# Nanobody substitutions at the interface with small nuclear ribonucleoprotein E

The target is small nuclear ribonucleoprotein E from leotiomyceta.

Target sequence: MSGRAGGGGARKTLLAPIHFIFKLLQQRTTVSIWLYEQLAFRIEGKIRGFDEFMNLVIDDAVEVKMATKTDEEKRRPLGQILLKGDNVSLIQAVQ

Starting nanobody, numbered sequentially rather than by an antibody scheme: EVQLVESGGGLVQAGGSLRLSCVASGITDSSGTRAWYRQPPGNERDWVATIVSDDTYYADSVKGRFTVSRDNAKNTLYLQMNSLEPEDTATYYCWDMKNLIWGQGTLVTVSS

Co-folded model of the target and the binder:
């Protein structure tokens, strides 16, 4: 029986439980990661690892700039990145 | 200057056990997240197990048979592999999150 660390939560954050994150990692699922107070873009990629502060290493990361009335969605490859845990507001599977 | 070196791989019969080691050098924080991955012949690298602080997590295929642990004084990560099956045949790699580095791998072959 593994223990689970208690986490601090942000009021607006819908963070997945650790077991959900490991399922995504094991399945090599592409995830969409939304950043706190950032409306213009999100990150897509595959979770490689994380630490006790929920910092995430993301492989094959892509910056996805949201479409506007005048501009289409733009994608910019970022490679491998580290996302600081307190900036992450939501992690979701991309189908 | 930061290195991970795996050892302990070899040929083992099905049902047997093997312990892999991963020695880190040039790393001052031996308590960070580390993981084992494996690459079966002709296939992509699969996640095996991760240690985060004092908590351990395992892929479904190895849960109950493999145990990850570490010795911070020796800066060494271990993978105890029990009840080995031919499907466990792979090159096993150690990964360190803080430095984003892999070891060179150690080959495990499980025969019947």
């Amino acid at each position: 029986m593994s223990g689970r660390a208690g986490g601090g939560g942000a009021r607006k954050t819908l963070l997945a439980p650790i077991h959900f994150i490991f399922k995504l990692l094991q399945q090599r699922t592409t995830v969409s990661i939304w950043l706190y107070e950032q409306l213009a873009f999100r990150i897509e990629g595959k979770i490689r690892g994380f630490d006790e502060f929920m910092n995430l290493v993301i492989d094959d990361a892509v910056e996805v700039k949201m479409a506007t009335k005048t501009d289409e969605e733009k994608r910019r490859p970022l490679g491998q990145i580290l996302l600081k845990g307190d900036n992450v507001s939501l992690i979701q599977a991309v189908q | 200057e930061v290195q991970l070196v795996e050892s302990g791989g070899g040929l083992v019969q099905a049902g047997g056990s093997l312990r892999l080691s991963c020695v880190a050098s040039g790393i001052t924080d031996s308590s960070g997240t580390r993981a084992w991955y494996r690459q079966p012949p002709g296939n992509e690298r699969d996640w095996v197990a991760t240690i985060v602080s004092d908590d351990t997590y395992y892929a479904d295929s190895v849960k109950g048979r493999f145990t990850v642990s570490r010795d911070n004084a020796k800066n060494t990560l271990y993978l105890q592999m029990n009840s080995l099956e031919p499907e466990d045949t792979a090159t096993y790699y150690c990964w360190d999150m803080k430095n984003l580095i892999w070891g060179q791998g150690t080959l495990v072959t499980v025969s019947s």

All structures and effects described here come from computation, not from experimental measurement.

## The binding loops across the target surface

The first candidate combines V52G in CDR2 with L100M in CDR3. In the starting binder, V52 rests against target F50, D51 and E52, and L100 touches target V57. Predicted affinity falls sharply, and no reliable bound arrangement emerges. Glycine removes a packing side chain and may loosen the loop, but its effect cannot be separated from that of methionine. The starting design remains the parent sequence, on which candidates are built and against which they are compared.

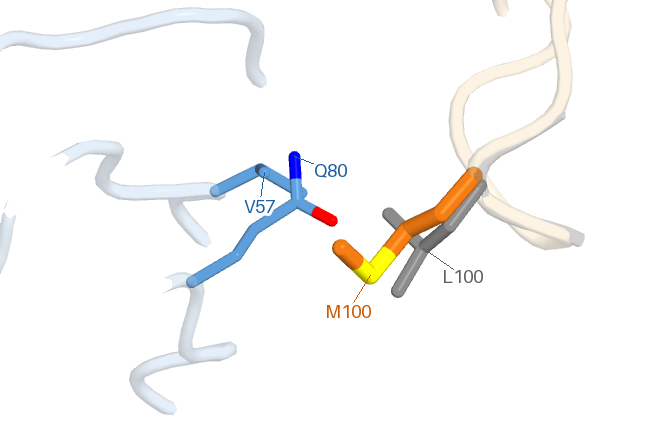
L100M near target V57 and Q80, with the variant laid onto the parent's pose and the old side chain gray, the new one orange and target residues blue. Only one of the repeated predictions is pictured each time, with dashes for its possible hydrogen bonds; the text goes by what most predictions agree on, which may be fewer bonds.

The next substitution, T56N, replaces a CDR2 threonine that has no lasting contact with the target. Predicted binding is essentially unchanged. Asparagine also stays clear of the target, which probably explains the neutral result, and the parent sequence is kept.

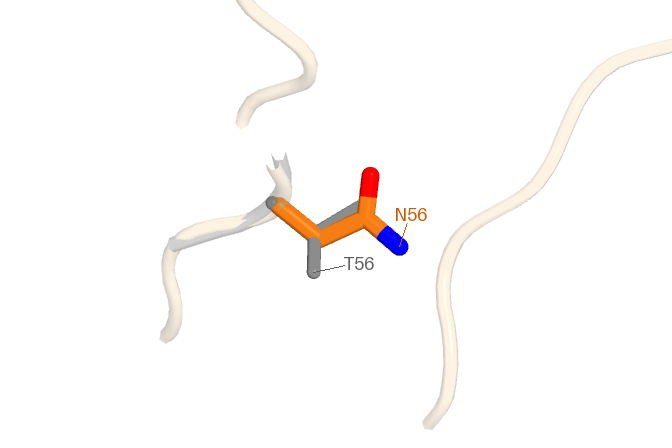
T56N, with the old binder laid onto the new pose and no target residue close enough to draw.

T33K and Y57M are introduced together. Binder T33, in CDR1, hydrogen-bonds to the backbone of target F50, while binder Y57, in CDR2, lies against I18 and F22 of the target helix. This candidate is predicted to bind far more weakly and cannot be placed on the target with confidence. Lysine may be too long for the backbone bond, and methionine lacks a flat aromatic face, so either could contribute.

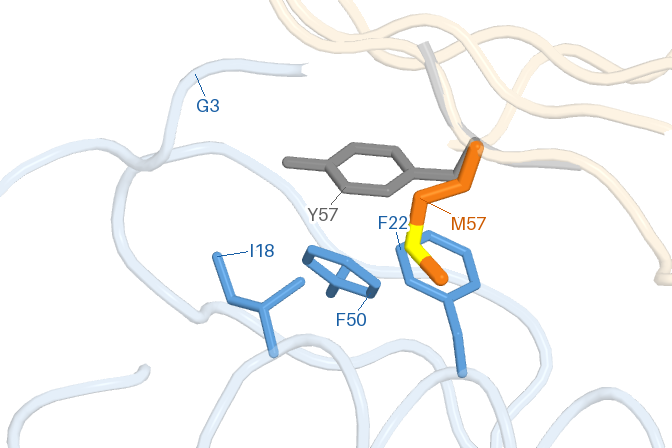
Y57M near target G3, I18, F22 and F50, with the variant laid onto the parent's pose.

D55T removes a negative charge from a CDR2 position that does not consistently reach the target. Predicted affinity stays about level, and the substitution is not retained. Threonine forms no stable contact either, suggesting that this charge matters little by itself.

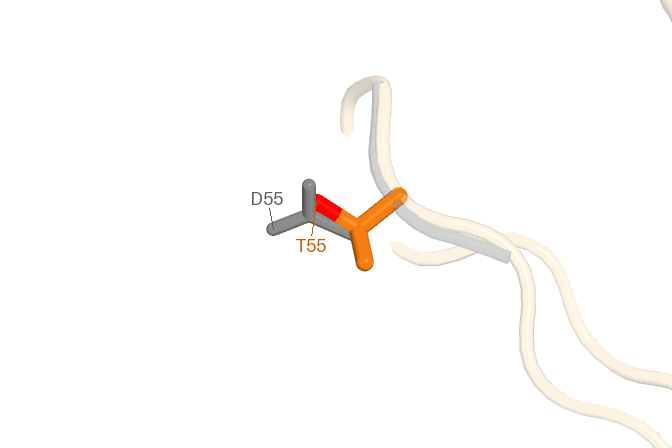
D55T, with the old binder laid onto the new pose and no target residue within drawing range.

## CDR3 and the target strands

W95F and L100I alter two hydrophobic residues in CDR3. Binder W95 covers target R48, G49 and V57, and binder L100 also meets V57. Predicted binding is much weaker. The new F95 keeps only V57, whereas I100 reaches target V57, Q80 and L82. Elsewhere, binder M97 gains target L56, and the backbone of binder R45 loses its hydrogen bond to target R28. The smaller ring plausibly leaves the strand poorly covered, although the pairing prevents a firm attribution.

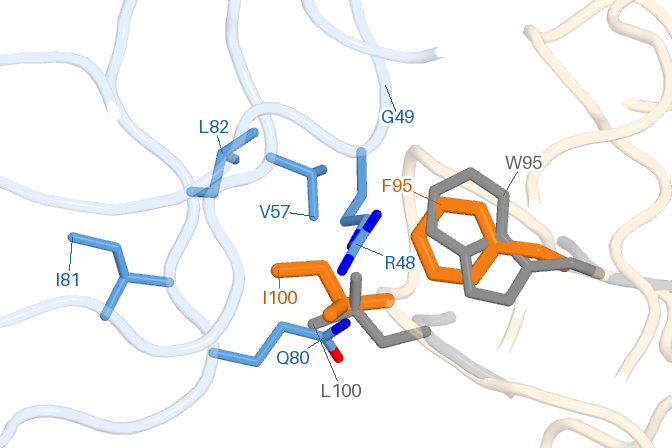
W95F and L100I with target R48, G49, V57, Q80, I81 and L82.

M97Y places a ring where the binder's methionine lies among target G49, F50, D51, N55 and V57. The substitution is predicted to diminish binding greatly. Tyrosine keeps most of these neighbors, reaches target L82 and hydrogen-bonds to the backbone of target N55, so the contacts do not explain the loss. A flexible side chain may simply fit this surface with less strain than a rigid ring.

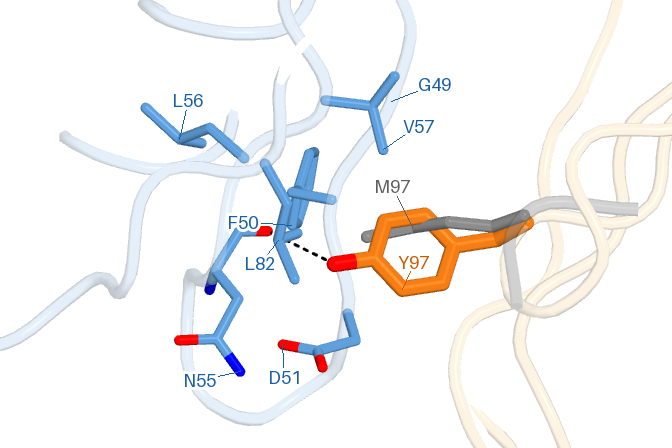
M97Y among target G49, F50, D51, N55, L56, V57 and L82.

Another candidate pairs Y57F, at the binder's contact with target I18 and F22, with W95N, at its contact with target R48, G49 and V57. It is predicted to bind far worse, and its position on the target is uncertain. Exchanging a broad indole for a small polar amide seems a likelier cause than removing a hydroxyl, but neither change is tested alone. The starting design is still the parent sequence.

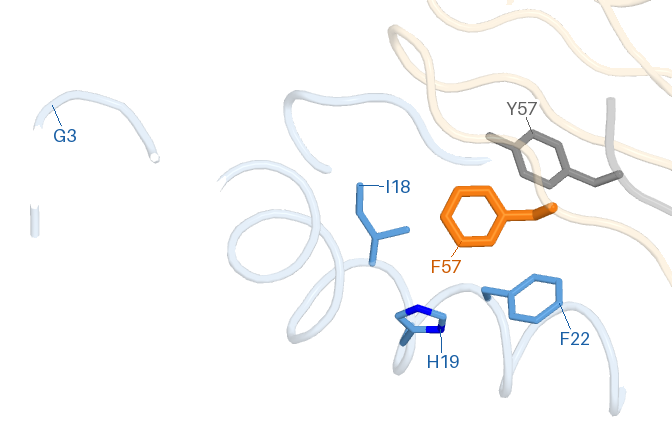
Y57F beside target G3, I18, H19 and F22.

## CDR2 near target E52

S53K and D55G change two CDR2 residues, neither of which has a persistent target contact. Predicted affinity rises, and both substitutions enter the parent sequence. Binder K53 just grazes target E52, while G55 remains out of contact. Binder T50 shifts from target F22 to F50, which binder Y57 now also touches. A more positive loop may suit the acidic target residues D51 and E52, and glycine may let the loop settle differently, but their shares are unresolved.

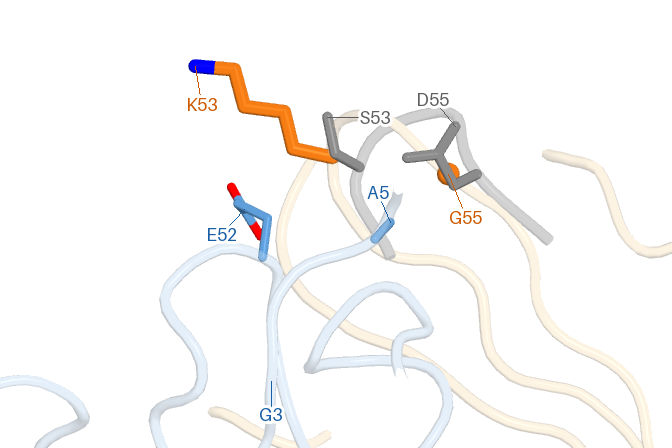
S53K and D55G with target G3, A5 and E52.

K53Y then exchanges that lysine, at the edge of target E52, for an uncharged aromatic residue. Predicted binding is weaker, so lysine stays. Tyrosine likewise only brushes E52, but binder T50, V52 and Y57 all lose target F50, and T50 returns to target F22. Position 53 therefore appears to influence how the rest of CDR2 sits, possibly through its charge.

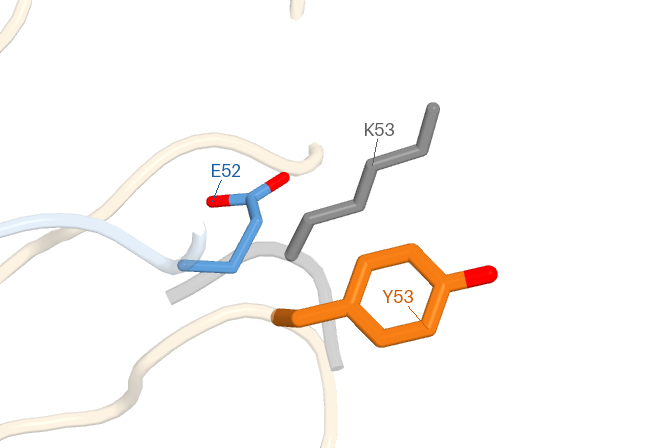
K53Y beside target E52.

## CDR1 and the backbone of target F50

T33K is now made alone, replacing the binder threonine that hydrogen-bonds to the backbone of target F50. Predicted affinity falls steeply, with no dependable model of the complex. A long, charged side chain probably cannot fit so close to the target strand. This substitution could thus have been enough to cause the earlier loss seen with Y57M.

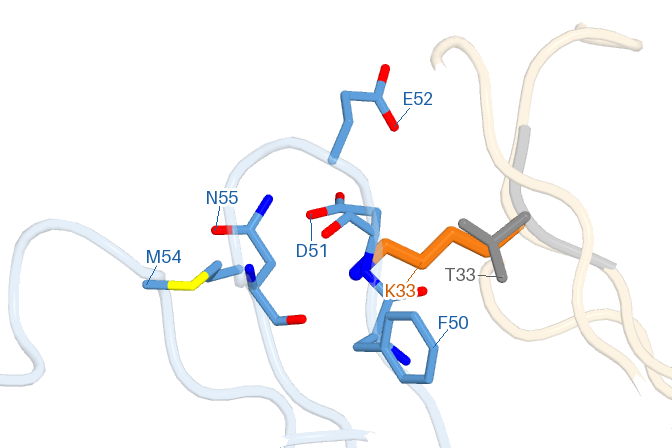
T33K near target F50, D51, E52, M54 and N55, with the variant laid onto the parent's pose.

T33S removes the methyl group of the same threonine and keeps the hydroxyl that meets target F50. The candidate is predicted to bind more tightly and becomes the parent sequence. Serine preserves the backbone hydrogen bond and adds contact with target D51. Binder M97 gains target L56, while binder V52 loses target F50. The smaller side chain may allow a closer fit against the strand.

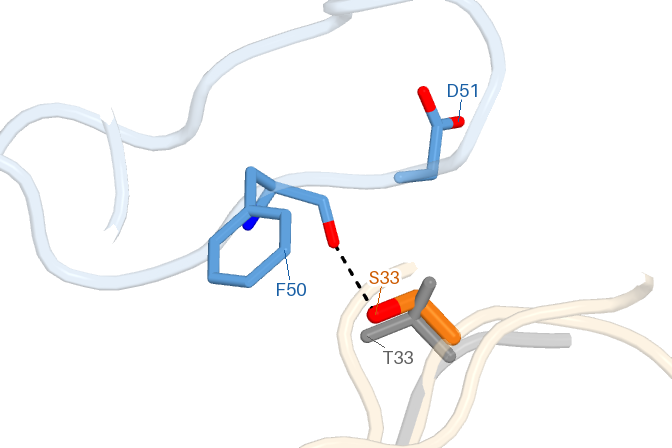
T33S beside target F50 and D51.

S33T and K53S restore two starting residues, replacing the serine that engages target F50 and D51 and the lysine that skims target E52. Together they are predicted to diminish binding markedly. Binder T33 keeps the hydrogen bond but loses D51, and S53 remains in marginal contact with E52. Binder T50 and Y57 lose target F50, and binder D60 loses a salt bridge that the parent makes with target K23. Both reversions may contribute, given the earlier results at these positions.

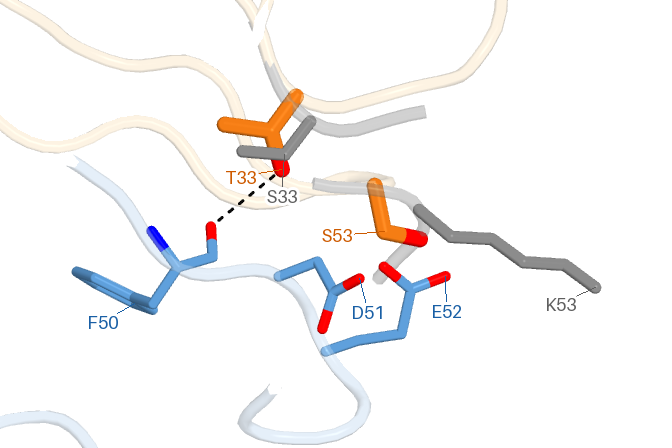
S33T and K53S with target F50, D51 and E52.

S33T is next combined with L100V, altering the binder's contacts with target F50 and D51 in CDR1 and with target V57 in CDR3. Predicted binding is far weaker. Threonine again holds the backbone bond without touching D51, and binder V100 meets target Q80 instead of V57. Binder V52 regains target F50 but loses E52. Valine may be too short to stand in for leucine, although the threonine probably accounts for some of the decline.

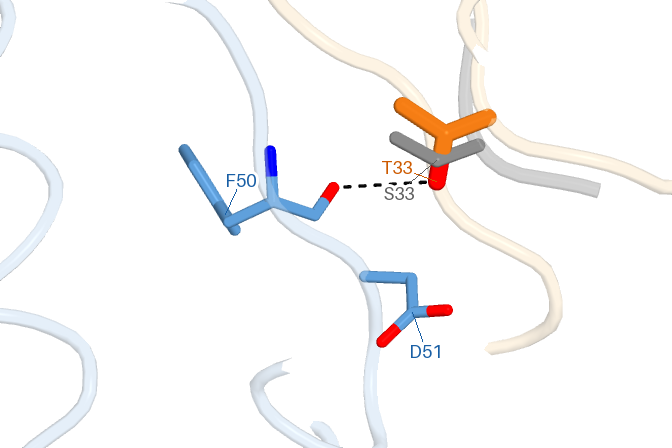
S33T beside target F50 and D51.

S33N puts an amide in place of the binder hydroxyl that bonds to target F50, next to D51. Predicted affinity falls a long way, and the binder finds no well-defined placement. Asparagine can form hydrogen bonds, so polarity alone seems insufficient: its greater length probably does not suit the site.

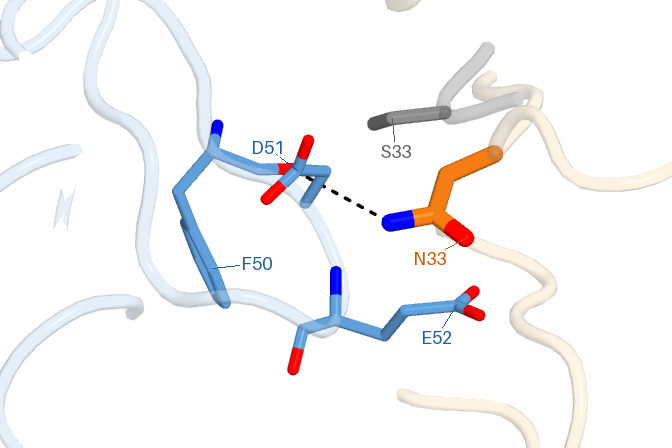
S33N beside target F50, D51 and E52.

S33V replaces the same serine, at target F50 and D51, with a nonpolar residue shaped like threonine. This candidate is predicted to bind much worse. Valine touches D51, but its side chain cannot hydrogen-bond to F50. Binder V52 loses target D51 and E52, and binder T50 moves from target F50 to F22. The series suggests that position 33 needs both small size and a hydroxyl, and serine is retained.

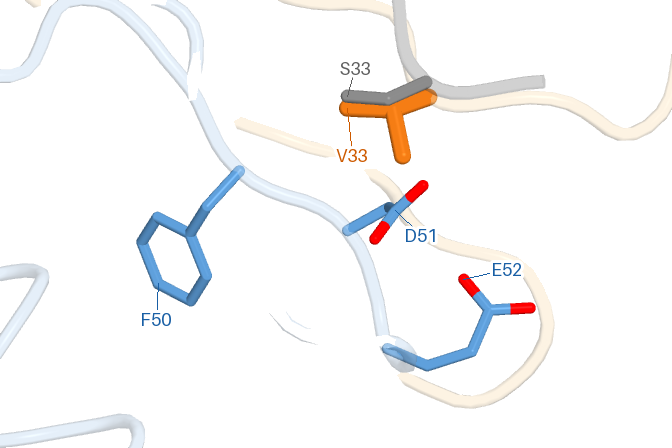
S33V beside target F50, D51 and E52.

## CDR2 at the acidic patch and the helix

V52G and K53R alter adjacent binder residues, the valine lying against target D51 and E52 and the lysine lightly touching E52. The pair is predicted to diminish binding severely and yields no trustworthy bound structure. Arginine preserves the positive charge, and both candidates containing V52G fare alike, which points toward the glycine without isolating it.

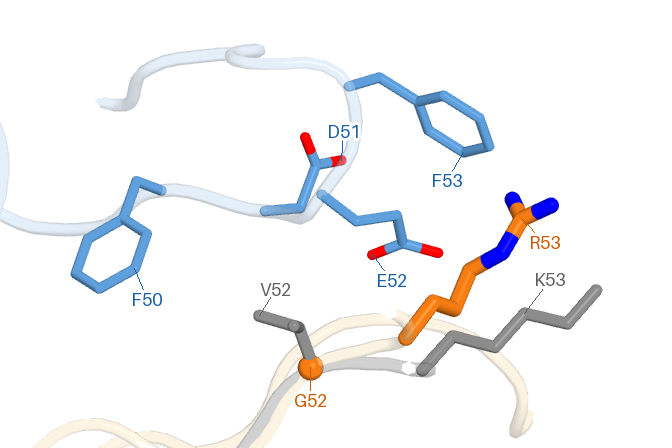
V52G and K53R near target F50, D51, E52 and F53, with the variant laid onto the parent's pose.

Y57W enlarges the binder ring that sits against target I18, F22 and F50. The candidate is predicted to bind more weakly, and tyrosine is kept. Tryptophan retains those partners and adds target H19, so lost contacts do not account for the result. The larger ring may fit the space less comfortably.

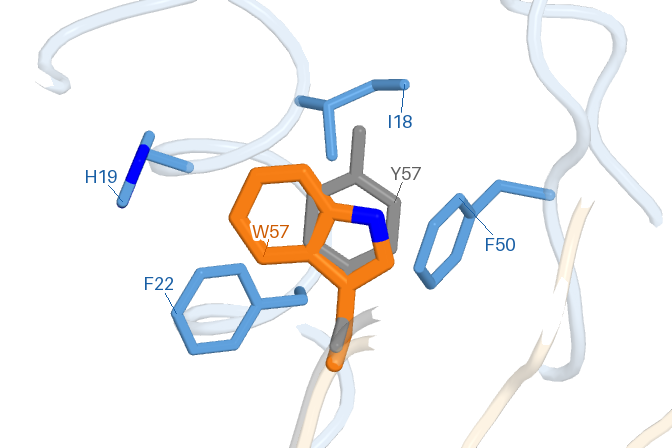
Y57W with target I18, H19, F22 and F50.

## The interface as a whole

The best design overall carries T33S, S53K and D55G and is predicted to bind better than the starting nanobody, with a confidently modelled interface.

Final sequence: EVQLVESGGGLVQAGGSLRLSCVASGITDSSGSRAWYRQPPGNERDWVATIVKDGTYYADSVKGRFTVSRDNAKNTLYLQMNSLEPEDTATYYCWDMKNLIWGQGTLVTVSS

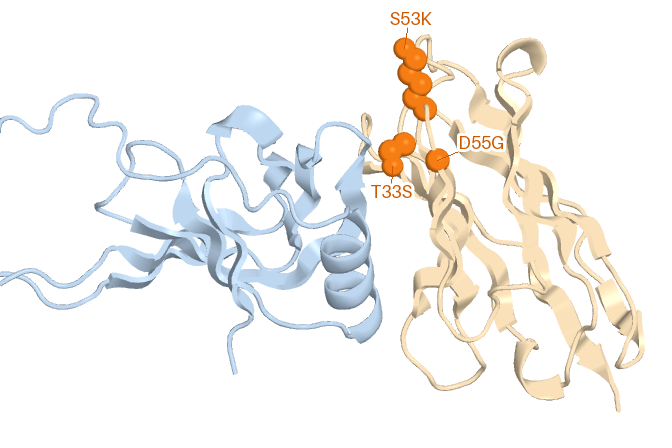
The final complex, with the target pale blue, the binder pale orange and the side chains changed by T33S, S53K and D55G as orange spheres.

Along the target strands, the predictions favor a small hydroxyl side chain at binder position 33, preferably serine, to bond with the backbone of target F50. They also favor flexible methionine at binder position 97, spanning target G49 to D51 and N55 to V57. Binder W95 over target R48, G49 and V57, and binder L100 against V57, appear worth keeping, though that evidence comes from paired substitutions.

In CDR2, the predictions favor tyrosine at position 57 against target I18, F22 and F50, probably valine at 52 against target D51 and E52, and lysine at 53 accompanied by glycine at 55. Binder positions 55 and 56 lie off the interface and tolerate the small polar replacements examined.

The framework supplies further modelled contacts, which no candidate tests directly. Binder E44 and D46 form salt bridges with target R28, binder D60 engages target K23 and Q26, binder W47 covers target F22, L25, Q26 and F50, and binder Y37 and W102 meet target R48.

The predictions disfavor longer or hydroxyl-free side chains at binder position 33, tyrosine at 53 or 97, tryptophan at 57 and, less certainly, glycine at 52 or smaller residues at 95 and 100. At positions 57 and 97, a bulkier residue reaches more of the target yet lowers predicted affinity, suggesting that this surface rewards close fit more than added size.